The target was an (S)-ureidoglycine aminohydrolase cupin domain-containing protein.

Target sequence: MIEHNVYFEGKVQSLGFNSDRGEATVGVCEPGTYTVPTDTEEHLTFLSGRGRVKLPDQDWKTINVGDTIVAPAGVEVIWEVAPGADACYFCLFR

Starting antibody Fv, numbered sequentially along each chain: VH: QVQLTESGPGLVAPSQSLSITCTVSGFKLSHKNMHWVRQPPGKGLEWLVVIEMYGQKVYNSALKSRLSISKDNSKSQVFLKMNSLQTDDTAMYYCARNNDLSYWGQGTTLTVSS VL: DIELTQSPATLSVTPGDSVSLSCRASQSVYSNLHWYQQKSHESPRLLIKYASTLESGIPSRFSGSGSGTDFTLSINSVETEDFGMYFCQQSNSYPRTFGGGTKLEIK

Predicted complex (target, then binder):
């Protein structure tokens, strides 16, 4: 049921679960830049930390705690976690 | 129900290449990390490689020059290629899922012999 | 690479005995240590994940303990279906590594 996931050589880790809104993860990212090619639409909510996101054909966007970023299916999204602290997030897969 | 099924050539001559496929069902390959592990007859287990859900790859450094992994999310298939086969590459080859290797296929046997 | 040393290499026991299998890591893997059973002509089966968490569907006579470098798999009252090979595996670092195994066999 609960699965431990490891990505980006351990710099990003999450717990996967079946939420009441579908497949989801809660995770932690070390500072860094991560290129994420999406298969399905992802709704990522920032829970702690400082970061930015670059969606296709858009400028960098600062992510505030509590913001939900919708990453469309089939695109490449660039996530950045600022130096100084790890970030925490909730991701819902659509 | 989660299923992993390996398929491969069975018998291959030395110096040739191995191509084996792990076909999965019961989950989205795009949401899970997949590993290859081998086991020579009568011996222990050797981890070969992972391909992560987003496509990142980490190879066992002892074999990195000969290994290649890829996947096709739409076909639910993971592919392992190994070049320059030698007799000591004779083994059962397994695919496995998750960081804790909680799901395993039944394996496919590779024999490297003249 | 993190080396995992399993001991003993072979345990010969009678059904009903309780046993402990050891896995020692060459450096700390924290709790990133998993135990597998492999019966003859079968794939490995996950028994214990993250040192002490029993995998769903595994009998409660199996338990795991330890952290850091020293880990134990315990089987309380061995049953005839328990005979086979037991491996530990660490997921703390790449490359992932397995112990050499402990064979549990009937006395």

All structures and binding effects were predicted computationally, and none was measured.

## Variant 1: light-chain Y94R and R96Q

Both substitutions lay in CDR-L3, where Tyr94 grazed target Glu9 and Arg96 had no stable target contact. The pair was predicted to be strongly deleterious, and no reliable binding mode emerged. Such sparse contacts did not explain the loss.

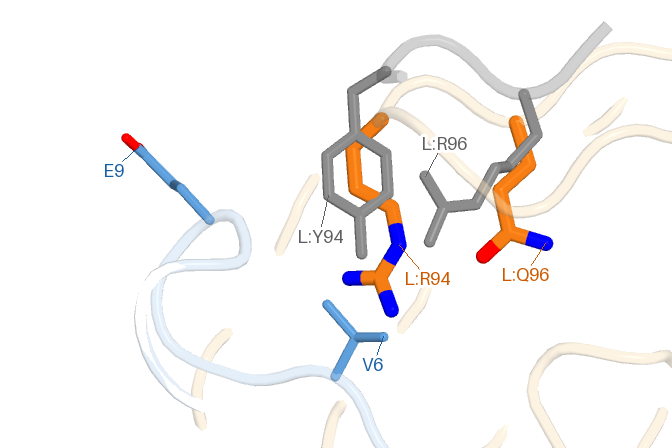
Light-chain Y94R and R96Q near target Val6 and Glu9, with old side chains in gray, new ones in orange and target residues in blue. Dashes in these pictures mark polar contacts in a single prediction; a bond that most other predictions lack is treated as absent in the text.

## Variant 2: heavy-chain Y54R and light-chain K49R

Heavy-chain Tyr54, in CDR-H2, rested against target Val36, Pro37 and Glu42 and hydrogen-bonded to the last. Light-chain Lys49, in the framework, made no lasting contact. Changing both to arginine was predicted to be severely damaging and left the complex poorly defined. A flexible, charged group may have been a poor replacement for a ring on this partly nonpolar surface.

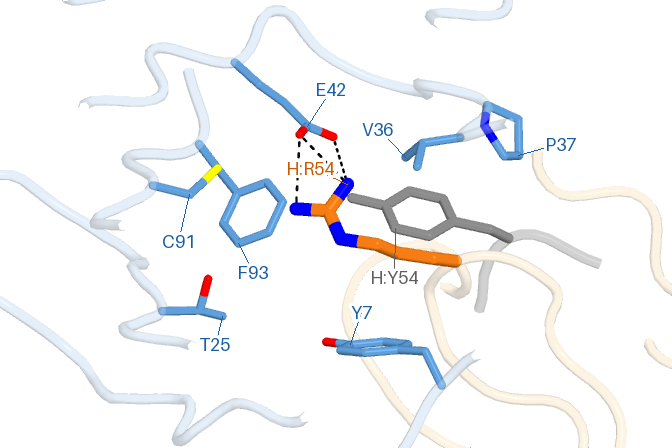
Heavy-chain Y54R among target Tyr7, Val36, Pro37 and Glu42.

## Variant 3: heavy-chain M53P

Proline replaced Met53 of CDR-H2, which lay against target Tyr7 and Phe93. The variant was far inferior by the score and could not be placed reliably. Proline shortens the side chain and restricts the backbone, which the loop perhaps could not accommodate in this sequence.

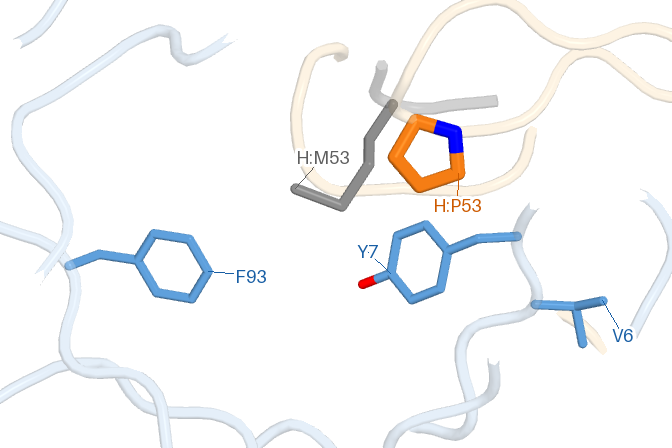
Heavy-chain M53P beside target Val6, Tyr7 and Phe93.

## Variant 4: heavy-chain N33E and light-chain E55H

Heavy-chain Asn33, in CDR-H1, hydrogen-bonded to the backbone of target Val6, whereas light-chain Glu55, in CDR-L2, had no consistent target partner. Their joint replacement was predicted to be neutral and was not retained. Heavy-chain Glu33 only brushed target Asn5 and Val6, while light-chain His55 met target Met1 and heavy-chain Tyr54 reached target Tyr7. The added packing may have offset the lost hydrogen bond.

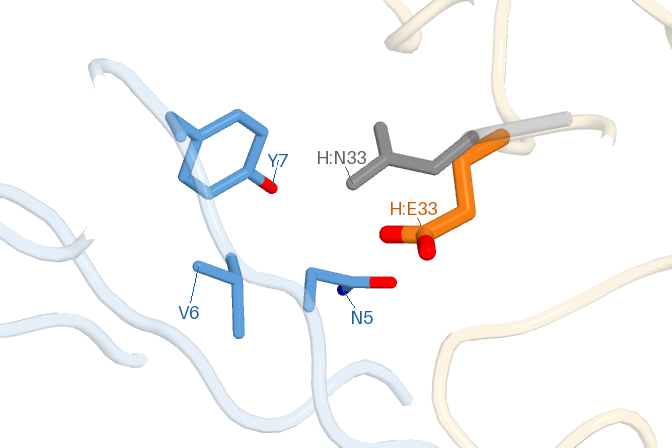
Heavy-chain N33E alongside target Asn5, Val6 and Tyr7.

## Variant 5: heavy-chain Y54V and light-chain Y94F

Y54V removed the heavy-chain ring contacting target Val36, Pro37 and Glu42, and Y94F removed the hydroxyl from the light-chain tyrosine near target Glu9. Together they were predicted to be very harmful, with no dependable binding geometry. Valine, although hydrophobic, was probably too short to span the patch, but its effect was not isolated.

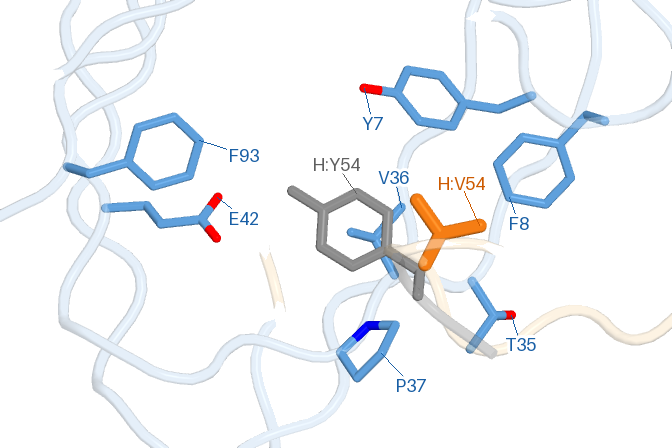
Heavy-chain Y54V with target Tyr7, Phe8, Val36, Pro37 and Glu42.

## Variant 6: heavy-chain Y54R and light-chain Y94N

The same tyrosines, one on the patch around target Pro37 and one skimming target Glu9, became arginine and asparagine. By the score, the result was greatly inferior to the parent sequence, still the starting design, and its placement was uncertain. All three variants lacking a ring at heavy-chain position 54 had fared badly, suggesting a need for aromatic packing, although each carried a second substitution.

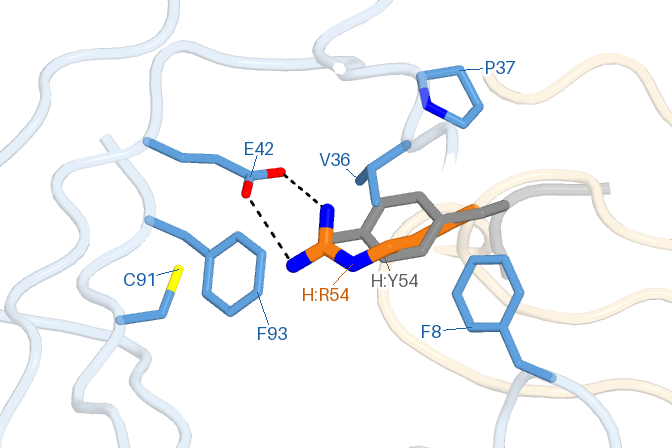
Heavy-chain Y54R near target Phe8, Val36, Pro37 and Glu42.

## Variant 7: heavy-chain N33A

N33A removed the CDR-H1 amide at the position that hydrogen-bonded to the backbone of target Val6. The substitution was predicted to be beneficial and entered the parent sequence. Ala33 itself made no persistent contact. However, heavy-chain Glu52 gained a hydrogen bond to the backbone of target Glu9, light-chain Tyr94 settled against that same residue, and heavy-chain Tyr54 met target Tyr7. The smaller side chain plausibly let neighbouring loops sit closer to the target.

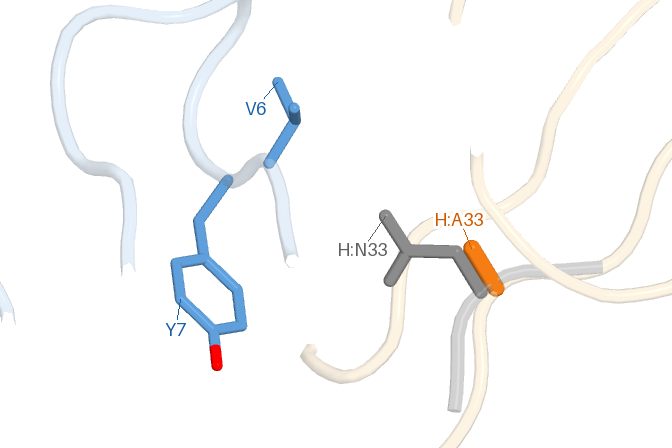
Heavy-chain N33A opposite target Val6 and Tyr7.

## Variant 8: heavy-chain S30D and light-chain N32D

Aspartate replaced both heavy-chain Ser30 of CDR-H1, which touched and hydrogen-bonded to target Asp39, and light-chain Asn32 of CDR-L1, which lacked a stable contact. The combination was predicted to be highly damaging and gave no credible complex. Repulsion between heavy-chain Asp30 and target Asp39 was one possible cause, though the light-chain substitution may also have contributed.

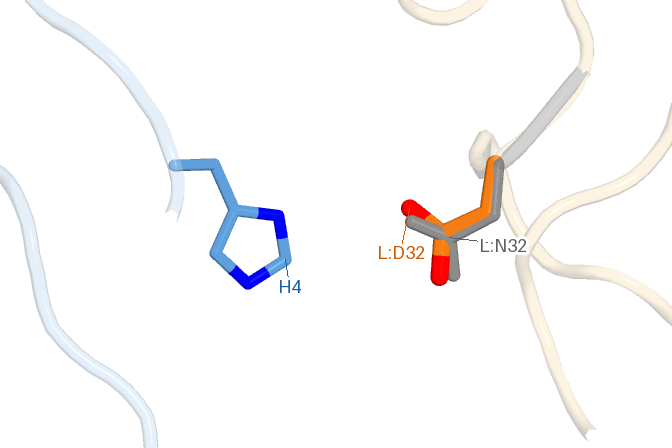
Light-chain N32D near target His4, with the variant overlaid on the parent's pose.

## Variant 9: heavy-chain S30F and light-chain Y50W

Heavy-chain Ser30, the partner of target Asp39, became phenylalanine. Light-chain Tyr50 of CDR-L2, which lay against target His4 and hydrogen-bonded to it, became tryptophan. This variant was much inferior by the score, and its binding mode was unresolved. Enlarging two contact residues at once may have disturbed the fit, but neither could be singled out.

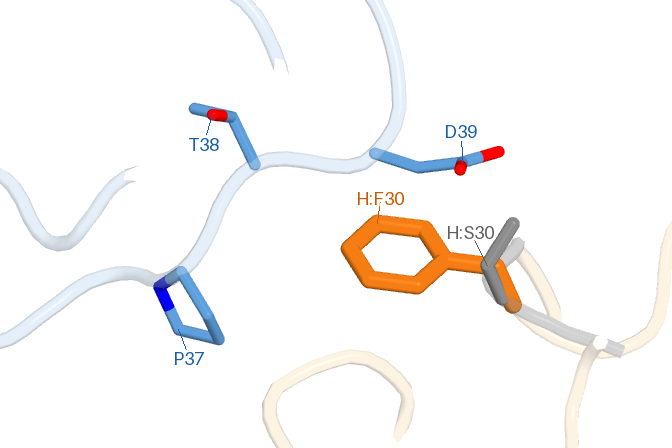
Heavy-chain S30F beside target Pro37, Thr38 and Asp39.

## Variant 10: heavy-chain M53P with Ala33 present

Proline again replaced the methionine contacting target Tyr7 and Phe93. This time it was predicted to be tolerated, with no clear gain, and the parent sequence was kept. Pro53 retained only the contact with target Tyr7. Heavy-chain Tyr54 reached target Phe8 but lost its hydrogen bond to target Glu42, and heavy-chain His31 no longer leaned on target Glu23. The contrast with variant 3 suggested that heavy-chain Ala33 left room for a stiffer loop.

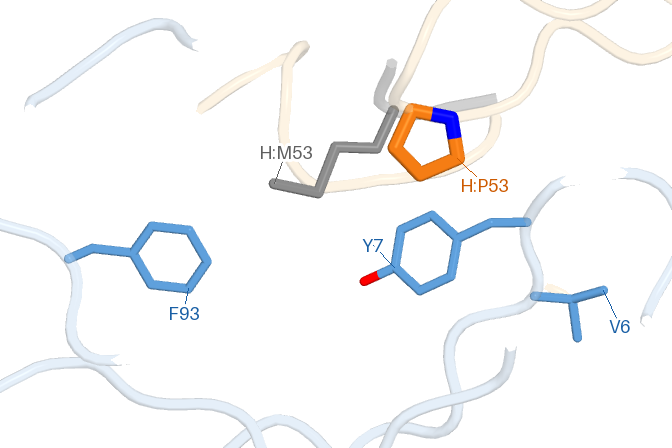
Heavy-chain M53P with target Val6, Tyr7 and Phe93.

## Variant 11: heavy-chain S30F and M53P

These substitutions replaced the serine bonded to target Asp39 and the methionine resting on target Tyr7 and Phe93. The pair was predicted to be strongly advantageous, and both were carried forward.

In the heavy chain, Phe30 spread across target Pro37, Thr38 and Asp39, Pro53 touched target Tyr7, and Tyr54 added target Phe8. Heavy-chain Lys28 formed a salt bridge with target Asp39, while heavy-chain His31 left target Glu23 and Phe93 to hydrogen-bond with the backbone of target Pro37. Because M53P alone had been neutral in this parent sequence, the gain required Phe30, whose broad ring probably reseated CDR-H1. Whether it also required the proline remained open, since variant 9 both lacked Pro53 and carried light-chain Y50W.

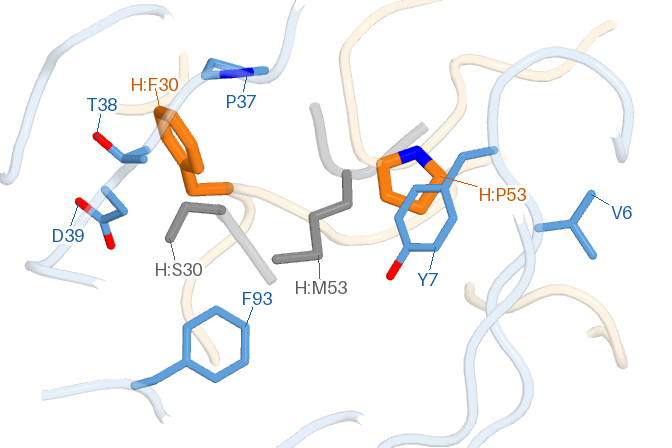
Heavy-chain S30F and M53P with target Tyr7, Pro37, Thr38, Asp39 and Phe93.

## Variant 12: heavy-chain P53I and light-chain S56M

Heavy-chain Pro53, in contact with target Tyr7, became isoleucine, and light-chain Ser56, a CDR-L2 residue without a regular target partner, became methionine. The changes were predicted to be severely deleterious, and no trustworthy pose resulted. A branched side chain may have fitted the loop poorly, although the two effects were not separated.

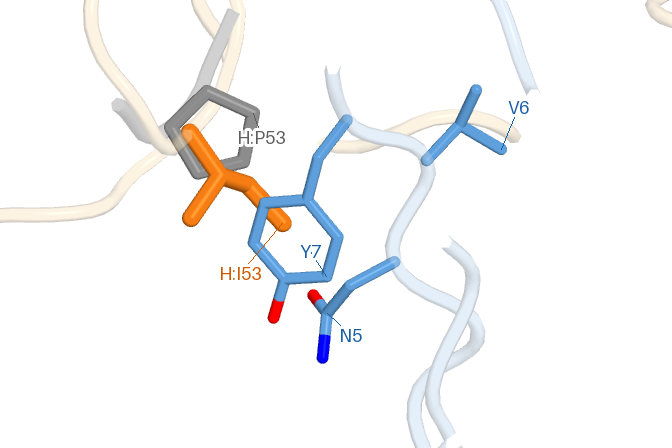
Heavy-chain P53I near target Asn5, Val6 and Tyr7, with the variant overlaid on the parent's pose.

## Variant 13: heavy-chain Y54W

Tryptophan replaced Tyr54, which by now contacted target Tyr7, Phe8, Val36 and Pro37. Superior by the score, this variant became the parent sequence. Trp54 preserved those contacts and extended to target Val12. The larger indole ring probably filled this hydrophobic site more completely, at little cost because the tyrosine no longer hydrogen-bonded to target Glu42.

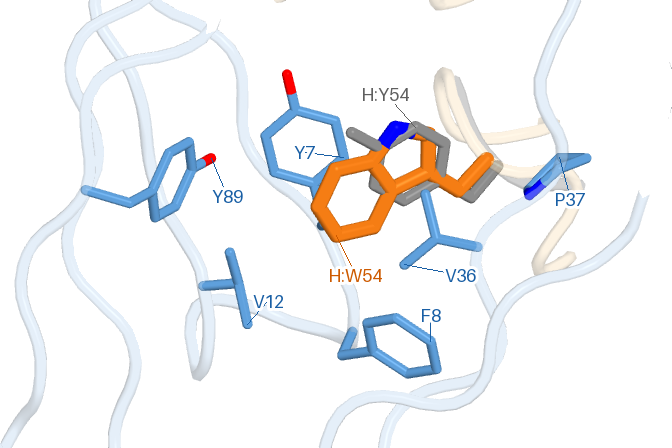
Heavy-chain Y54W among target Tyr7, Phe8, Val12, Val36 and Pro37.

## Variant 14: heavy-chain R97D

R97D reversed the charge of the CDR-H3 arginine that formed a salt bridge with target Glu3. It was predicted to be very harmful, leaving no well-defined complex. An attractive ion pair had most likely given way to repulsion between carboxylates.

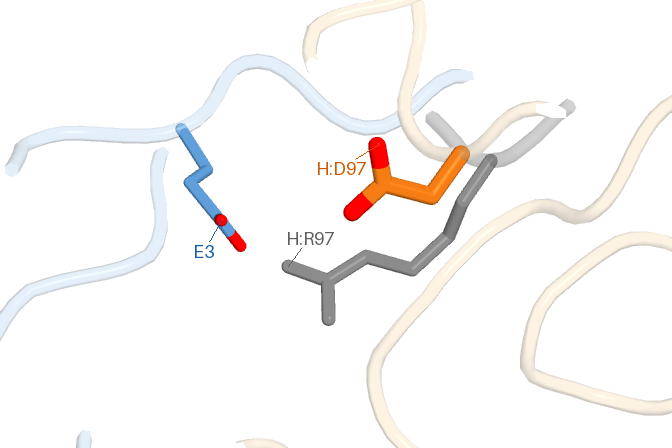
Heavy-chain R97D opposite target Glu3.

## Variant 15: light-chain Y50W

The tyrosine that touched and hydrogen-bonded to target His4 was changed to tryptophan, now on its own. The substitution was predicted to be damaging and was not kept. Trp50 still lay against target His4 but lost the hydrogen bond. Heavy-chain Asn99 gained one to that histidine, while heavy-chain His31 lost its bond to the backbone of target Pro37. The tyrosine hydroxyl therefore seemed more useful here than a larger ring.

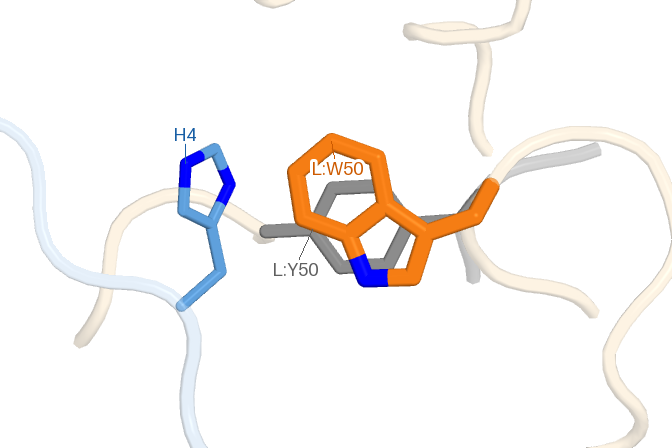
Light-chain Y50W beside target His4.

## Variant 16: light-chain N32I

Isoleucine replaced Asn32 of CDR-L1, which had no sustained target contact. The variant was inferior by the score. Ile32 did not engage the target either, so the contacts offered no explanation.

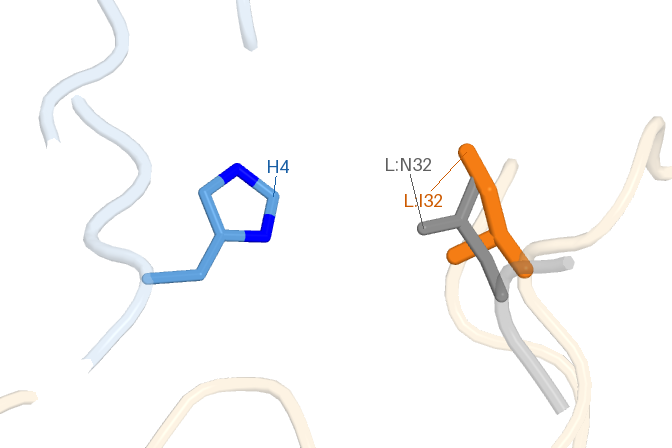
Light-chain N32I near target His4.

## The resulting design and the target's preferences

The best design was variant 13, far superior to the start by the score and with a confidently modelled interface. It carried heavy-chain S30F, N33A, M53P and Y54W, with an unchanged light chain.

Final sequence: VH: QVQLTESGPGLVAPSQSLSITCTVSGFKLFHKAMHWVRQPPGKGLEWLVVIEPWGQKVYNSALKSRLSISKDNSKSQVFLKMNSLQTDDTAMYYCARNNDLSYWGQGTTLTVSS VL: DIELTQSPATLSVTPGDSVSLSCRASQSVYSNLHWYQQKSHESPRLLIKYASTLESGIPSRFSGSGSGTDFTLSINSVETEDFGMYFCQQSNSYPRTFGGGTKLEIK

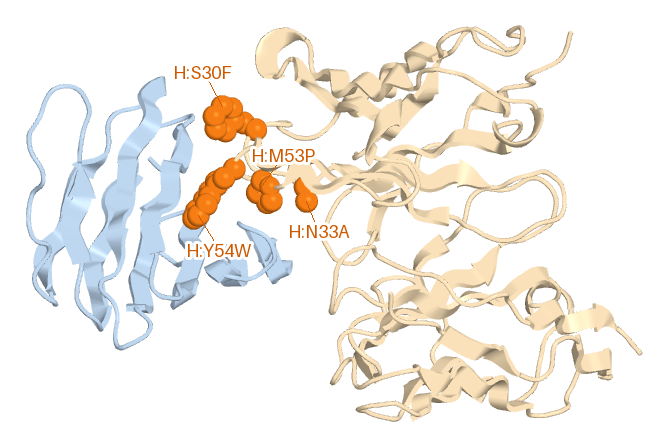
The whole final complex, with the target in pale blue, the binder in pale orange and side chains that differ from the start as orange spheres.

The predictions favored aromatic side chains at two heavy-chain positions: phenylalanine at 30, over target Pro37 to Asp39, and tryptophan at 54, against target Tyr7, Phe8, Val12, Val36 and Pro37. They also favored a small residue at heavy-chain position 33, and accepted proline at 53 only once that alanine was present.

Polar contacts completed the modelled interface. Heavy-chain Lys32, Arg97 and Asn98 engaged target Glu3, heavy-chain Lys28 paired with target Asp39, heavy-chain Glu52 bonded to the backbone of target Phe8 and Glu9, and light-chain Tyr50 held target His4.

The predictions disfavored aspartate at heavy-chain position 97, tryptophan at light-chain position 50 and isoleucine at light-chain position 32. On the weaker evidence of paired substitutions, they also argued against aspartate at heavy-chain position 30, isoleucine at 53 and loss of the ring at 54, and against combining light-chain Y94R with R96Q.